Mutating a minibinder against an Enterocloster DUF6262 family protein

The target was a DUF6262 family protein from Enterocloster, or possibly one domain of it.

Target sequence: MKKYDHMVELNRQSSKEKITRAITAIADMEQKAEKISVAELVLRTELSRAFFYKNEEVRVALDAAMRRQQGMRFVSPRKVILDAAMDQELSLKDRKIKKLEEQVKTLSTQNEKLQKAINRKELAFIKSL

Starting binder sequence: SDDDDGDDPDDGEQLVIFALEALAPAQADAARGDYMPGLVEHYIEALRDILRNEDGEFVLSPEERRIVEAALAAIEAIRRANQ

A model of the two together, with the target as the first chain:
Amino acid sequence: MKKYDHMVELNRQSSKEKITRAITAIADMEQKAEKISVAELVLRTELSRAFFYKNEEVRVALDAAMRRQQGMRFVSPRKVILDAAMDQELSLKDRKIKKLEEQVKTLSTQNEKLQKAINRKELAFIKSL
Amino acid sequence: SDDDDGDDPDDGEQLVIFALEALAPAQADAARGDYMPGLVEHYIEALRDILRNEDGEFVLSPEERRIVEAALAAIEAIRRANQ
Repeated sequence: MKKYDHMVELNRQSSKEKITRAITAIADMEQKAEKISVAELVLRTELSRAFFYKNEEVRVALDAAMRRQQGMRFVSPRKVILDAAMDQELSLKDRKIKKLEEQVKTLSTQNEKLQKAINRKELAFIKSL
Repeated sequence: SDDDDGDDPDDGEQLVIFALEALAPAQADAARGDYMPGLVEHYIEALRDILRNEDGEFVLSPEERRIVEAALAAIEAIRRANQ
């Protein structure tokens, strides 16, 4: 293979890798019911906006995916992350509440025991008079 | 450059092709009563991004810029007619 032909083949393989990354990301977002956007695709693939506009194969795939999403309801990635974080915070607070309730019960029981001990000593003292 | 598929002097040509391929289906969809607002918004945002060229990545000749501007105006008119 001539040196020039080898360079052309390496560039074609690199382009195919980028196209595969883009198409895979589009399909993944669609499968997860996430609204497809170039801004989000750039973040996920680390490809440029120019790549998504200039490459014919990617343009066709993106257009087809957006047409399929027309009128669909979407899961917001930020809302999912926020909801999970809120659930975790509520769980932590619930565990703290239960721990405090146990402490109150323990202290209340100890208080009752001490009060009974005081009462017994007072009664014994009175009877010895 | 390996950053995109077009690393030679036809980068402006590919952006013009993008603009025309956005306009033609948008016109056809609207003419058939199949207006697709999500797709139309995508094309408008993308063409505005290309024309704004904030990062300097979208090199257009004056004629290429005029074609992209015309395509954007046409797609914006489709959106206005269907809002």

All structures here were predicted, and every outcome was computed from their interfaces rather than measured.

The first variant changed the binder's proline 37 to leucine and leucine 39 to glutamate, and it ranked far lower than the starting design. Both positions lay in the second helix, where Pro37 had rested against the target's Gln70 and Leu39 against its Asp63, Met66 and Arg67. The variant could not be placed reliably on the target. Putting a negative charge beside Asp63 may have been costly, but the two mutations could not be judged separately.

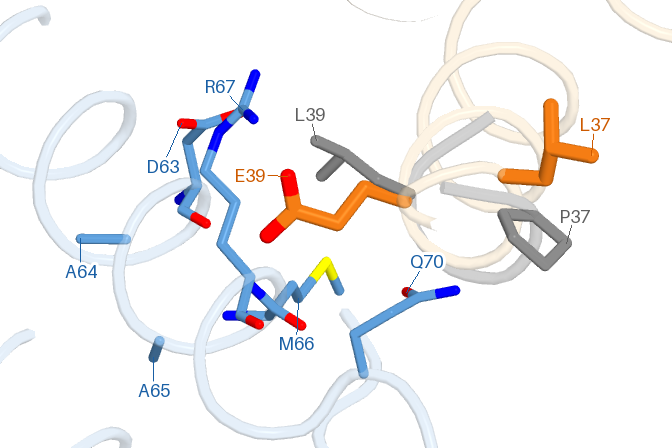
Leucine 39 to glutamate and proline 37 to leucine, overlaid on the earlier pose near Asp63, Met66, Arg67 and Gln70, with old side chains gray, new ones orange and target residues blue. Throughout, dashed lines are the polar contacts of just the one model drawn; the text follows the consensus of the predictions, so the two can differ.

With aspartate 2 to asparagine and glycine 38 to asparagine, the modelled interaction got stronger. Gly38, in the second helix, had only grazed the target's Gln70, whereas Asn38 lay against it and made a hydrogen bond to it through the binder's backbone. In the opening loop, position 2 lost its backbone hydrogen bond to the target's Lys18, and Asp4 left the target's Phe51. The closer fit at Gln70 was a plausible source of the gain, though neither mutation was tested alone. This variant became the current lead.

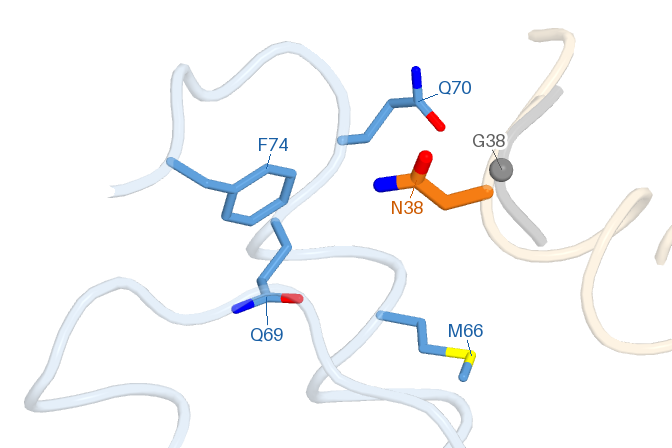
Glycine 38 to asparagine, with the target's Met66, Gln69, Gln70 and Phe74.

Changing proline 9 to glutamate left the ranking essentially unchanged. Neither side chain made lasting contact with the target from this spot in the opening loop, so the new charge had no evident partner. The mutation was set aside.

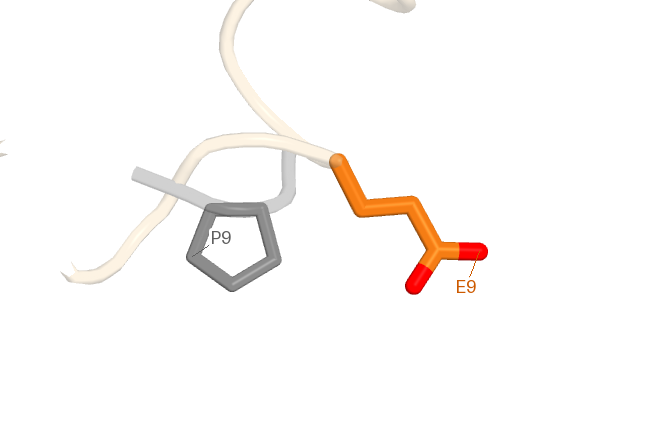
Proline 9 to glutamate, with no target residue near enough to draw.

Phenylalanine 18 to glycine, together with leucine 39 to alanine, made the modelled interaction much weaker. Phe18, in the first helix, had pressed against the target's Tyr53 and Arg59, while Leu39 had covered the area around the target's Met66. No dependable binding arrangement emerged. Both mutations removed hydrophobic bulk, and glycine also tends to loosen helices, so either could have been responsible.

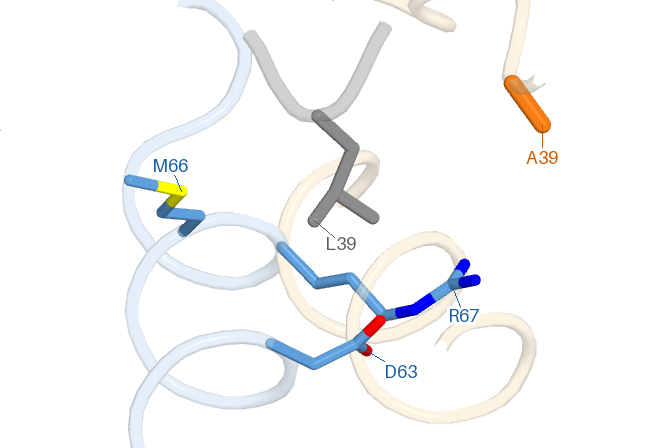
Leucine 39 to alanine, superimposed on the earlier pose beside the target's Asp63, Met66 and Arg67.

The variant with proline 25 to arginine ranked higher. Pro25, in the first helix, had only brushed the target's Arg67. Arg25 reached the target's Asp63 and formed a salt bridge, although the binder's Arg32 now sat near the similarly charged Arg67. The mutation also removed a proline, which lacks the backbone hydrogen that helices use for bonding, so the benefit could have come from a better helix as readily as from the new charge pair. Arg25 joined the current lead.

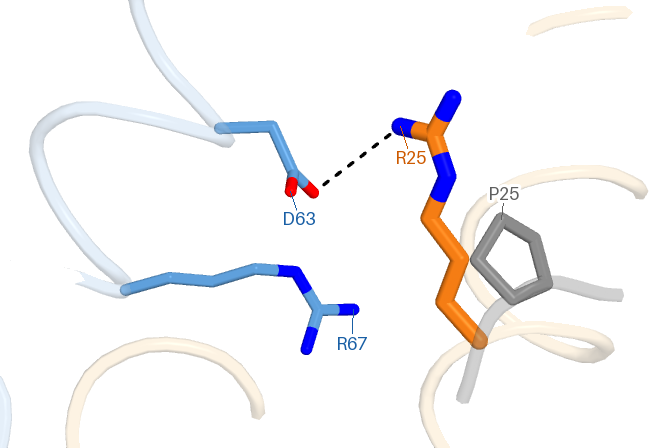
Proline 25 to arginine, with the target's Asp63 and Arg67.

Glutamate 57 to aspartate and phenylalanine 58 to glutamine were together expected to reduce affinity. In the loop after the second helix, Glu57 had skimmed the target's Ser48 and Ala50, and Phe58 had nestled against its Ala50 and Tyr53. Neither replacement held on to the target, and the binder's Asp55 lost its salt bridge to the target's Arg49. Trading an aromatic ring for a polar amide seemed the likelier cause, but it was not isolated.

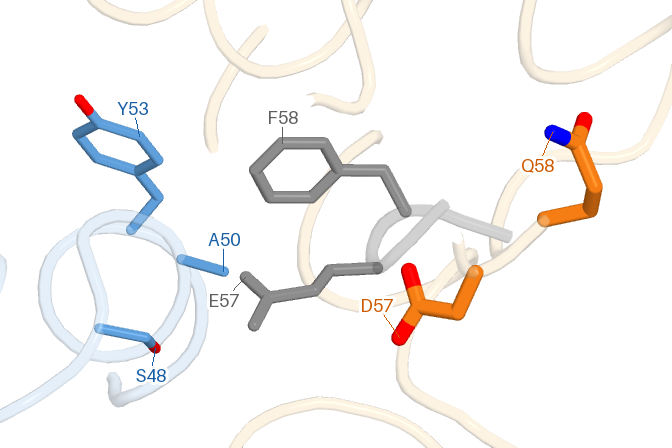
Glutamate 57 to aspartate and phenylalanine 58 to glutamine, near the target's Ser48, Ala50 and Tyr53.

On its own, phenylalanine 18 to tryptophan ranked far below the current lead. Trp18 still touched the target's Arg59 but gave up the contact with its Tyr53. The larger double ring probably could not settle where phenylalanine had, suggesting that shape mattered here more than added aromatic surface.

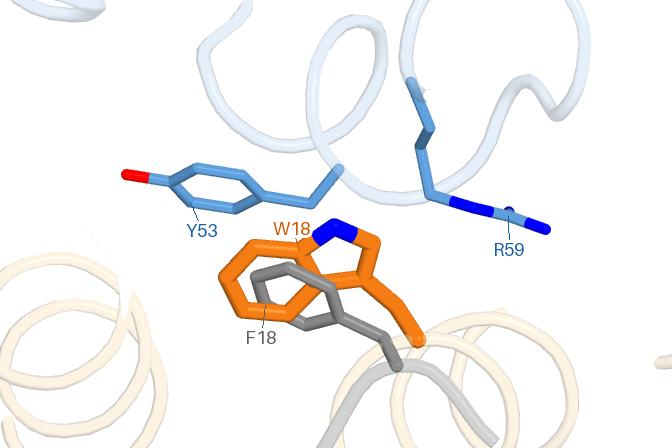
Phenylalanine 18 to tryptophan, with the target's Tyr53 and Arg59.

Asparagine 38 to glutamate made no real difference to the modelled interaction. Glu38 kept the backbone hydrogen bond to the target's Gln70 and exchanged a hydrogen bond to the main chain of the target's Met66 for one to that of Gly71. Meanwhile, the binder's Pro37 slipped off Gln70 and its Leu39 off the target's Asp63. The position appeared to accept more than one polar side chain, and the current lead kept Asn38.

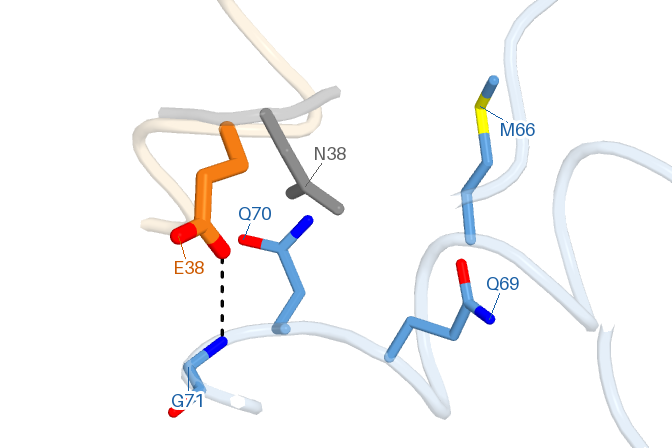
Asparagine 38 to glutamate, among the target's Met66, Gln69, Gln70 and Gly71.

Pairing aspartate 11 to glutamine with leucine 39 to arginine sent the ranking sharply lower. Asp11, in the opening loop, had formed a salt bridge with the target's Lys54, which neutral glutamine could not reproduce. Arginine at 39 brought a long, charged side chain to a site bordered by the target's Met66 and Arg67. The complex was too uncertain to read contacts from, but like the earlier variants lacking Leu39, it was consistent with a need for hydrophobic bulk there.

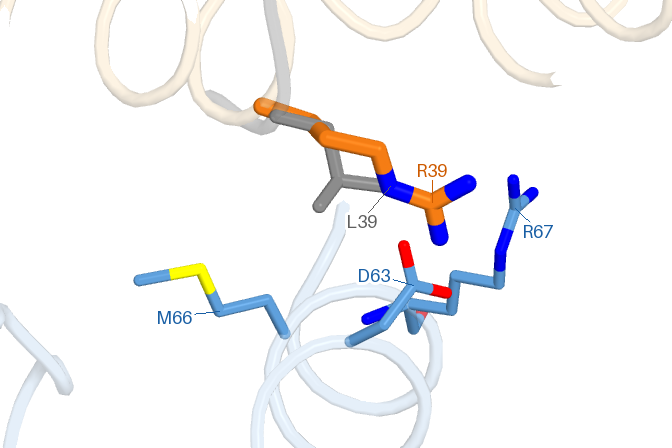
Leucine 39 to arginine, overlaid on the earlier pose next to the target's Asp63, Met66 and Arg67.

The modelled interaction got weaker with phenylalanine 18 to tyrosine, though less drastically than with tryptophan. Tyr18 retained the contacts with the target's Tyr53 and Arg59, while the binder's Leu39 lost touch with the target's Asp63. These contacts did not fully explain the drop. Perhaps even an added hydroxyl was awkward in a site that suited the plain ring.

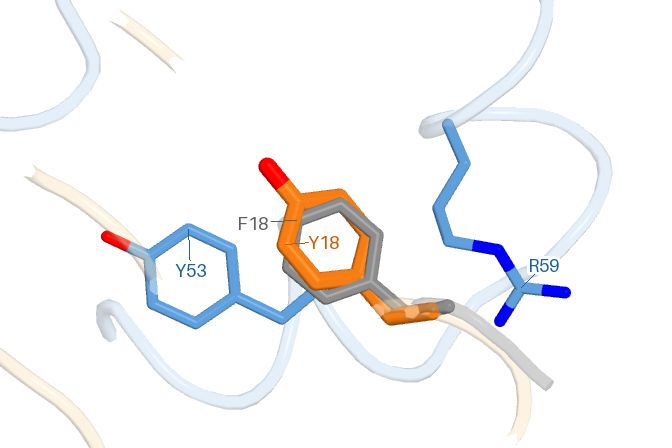
Phenylalanine 18 to tyrosine, beside the target's Tyr53 and Arg59.

Aspartate 11 to glutamate ranked level with the current lead. The longer acid still lay against the target's Lys54 and preserved the salt bridge, and elsewhere the binder's Glu57 gained a hydrogen bond to the backbone of the target's Arg49. The loop apparently accommodated the extra length without profiting from it, and the mutation was not kept.

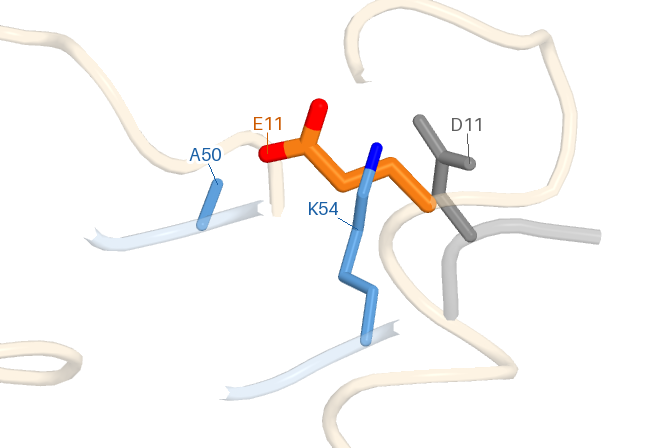
Aspartate 11 to glutamate, with the target's Ala50 and Lys54.

Proline 9 to glutamate, combined with aspartate 11 to serine, was expected to enhance affinity. Glu9 again stayed clear of the target, and Ser11 gave up the salt bridge with the target's Lys54, keeping only a glancing contact. The contacts therefore offered no explanation, beyond suggesting that this salt bridge was dispensable. Glu9 alone had been neutral in an earlier lead, which pointed toward Ser11 or the combination. Both mutations entered the current lead.

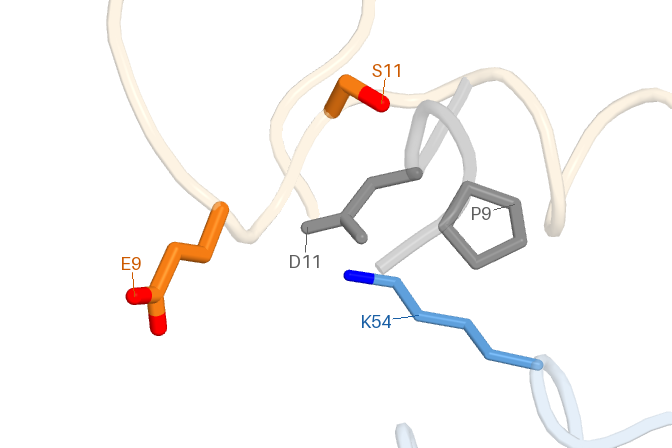
Aspartate 11 to serine and proline 9 to glutamate, with the target's Lys54.

A variant carrying histidine 42 to leucine and glutamate 57 to lysine ranked much lower. His42, in the second helix, had leaned on the target's Met66, and in the current lead Glu57 sat against the target's Ala50 and hydrogen bonded to its backbone. The prediction gave no trustworthy placement for the variant. Lysine may have been unwelcome near the target's positive Arg49, or leucine may have fitted Met66 less well than a flat ring.

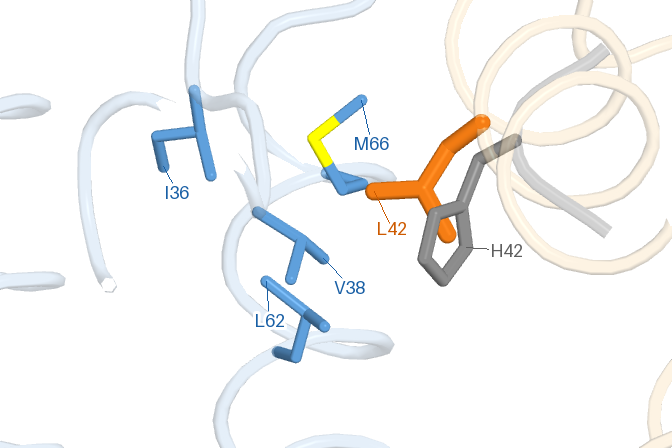
Histidine 42 to leucine, with the target's Ile36, Val38, Leu62 and Met66.

Phenylalanine 18 to histidine plus aspartate 49 to serine was predicted to reduce affinity greatly. The binder's Asp49, in the second helix, had made a salt bridge with the target's Arg49 and a hydrogen bond with its Tyr53. Serine removed that charge, while histidine put a smaller, more polar ring where Phe18 had met Tyr53 and Arg59. The binder's position became uncertain, possibly because both mutations disturbed partners of the same tyrosine.

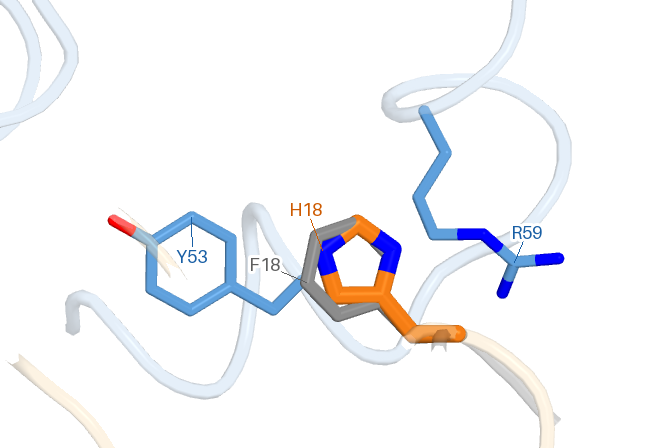
Phenylalanine 18 to histidine, near the target's Tyr53 and Arg59.

The modelled interaction also weakened severely with glutamate 21 to tyrosine and alanine 46 to asparagine. Glu21, in the first helix, had formed a salt bridge with the target's Arg59, and Ala46, in the second, had fitted against the target's Tyr53. No convincing complex was predicted. Losing the charge pair or crowding Tyr53 with a larger polar group could each have accounted for that.

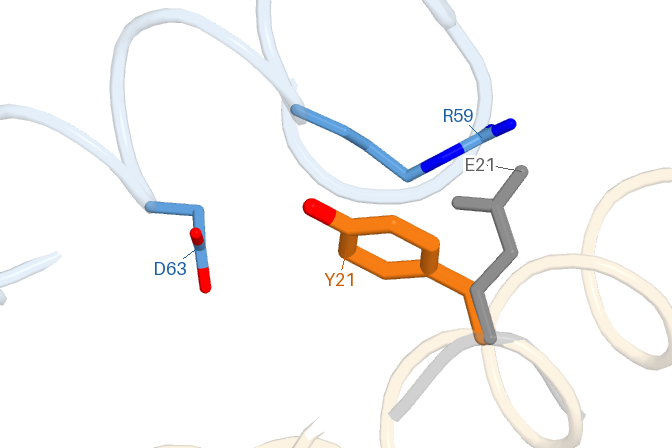
Glutamate 21 to tyrosine, superimposed on the earlier pose by the target's Arg59 and Asp63.

Alanine 73 to glutamate had no appreciable effect on the ranking. This third-helix position engaged the target neither before nor after the mutation, which probably explained why a charge was tolerated. The current lead retained alanine.

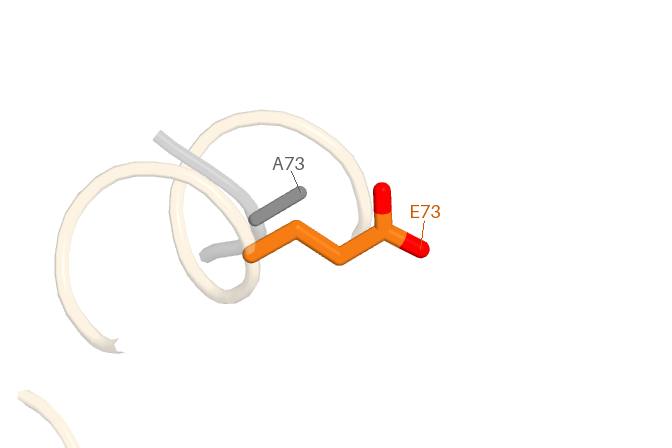
Alanine 73 to glutamate, with no target residue within drawing range.

With arginine 25 to alanine, the modelled interaction stayed about as strong. Ala25 lost the salt bridge to the target's Asp63 and made only light contact with its Arg67. Since a small, helix-friendly residue did as well as arginine, the earlier gain here probably owed more to removing proline than to pairing charges. Arg25 stayed in place.

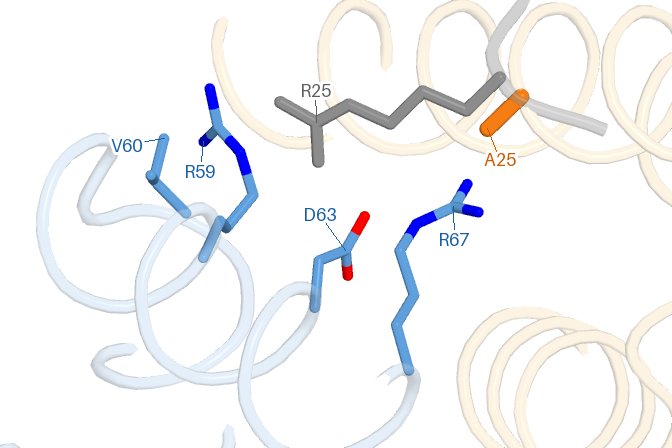
Arginine 25 to alanine, with the target's Arg59, Val60, Asp63 and Arg67.

The best design overall combined aspartate 2 to asparagine, proline 9 to glutamate, aspartate 11 to serine, proline 25 to arginine and glycine 38 to asparagine. It ranked far higher than the start, and its interface was predicted with confidence.

Final binder sequence: SNDDDGDDEDSGEQLVIFALEALARAQADAARGDYMPNLVEHYIEALRDILRNEDGEFVLSPEERRIVEAALAAIEAIRRANQ

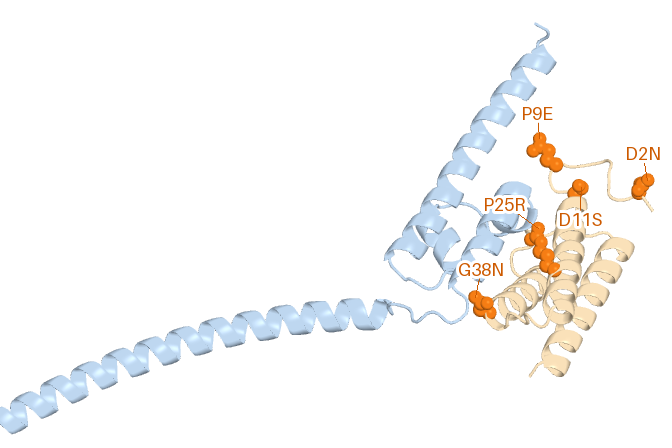
The whole final complex, with the target pale blue, the binder pale orange and side chains that differ from the start as orange spheres.

The predictions favored a binder that fitted closely around the target's Tyr53 and Met66. The clearest preference was for phenylalanine at binder position 18, against Tyr53 and Arg59, where both tyrosine and tryptophan ranked lower. Phe58 and the small Ala46 also met Tyr53, while Leu39 and His42 covered Met66. These all looked worth keeping, although they were only ever changed in pairs of mutations. Around them, the models placed acids opposite the target's arginines: the binder's Glu21 at Arg59, Asp29 at Arg67, and Asp49 and Asp55 at Arg49.

Elsewhere, the predictions favored a helix-friendly residue at binder position 25 and accepted either asparagine or glutamate at 38, beside the target's Gln70. Salt bridges from positions 11 and 25 appeared optional, and positions 9 and 73 tolerated glutamate. The changes they argued against were altering the ring at 18, restoring proline at 25 and, more tentatively, shrinking or charging Leu39, making 46 or 58 polar, or removing the acids facing the target's Arg49 and Arg59.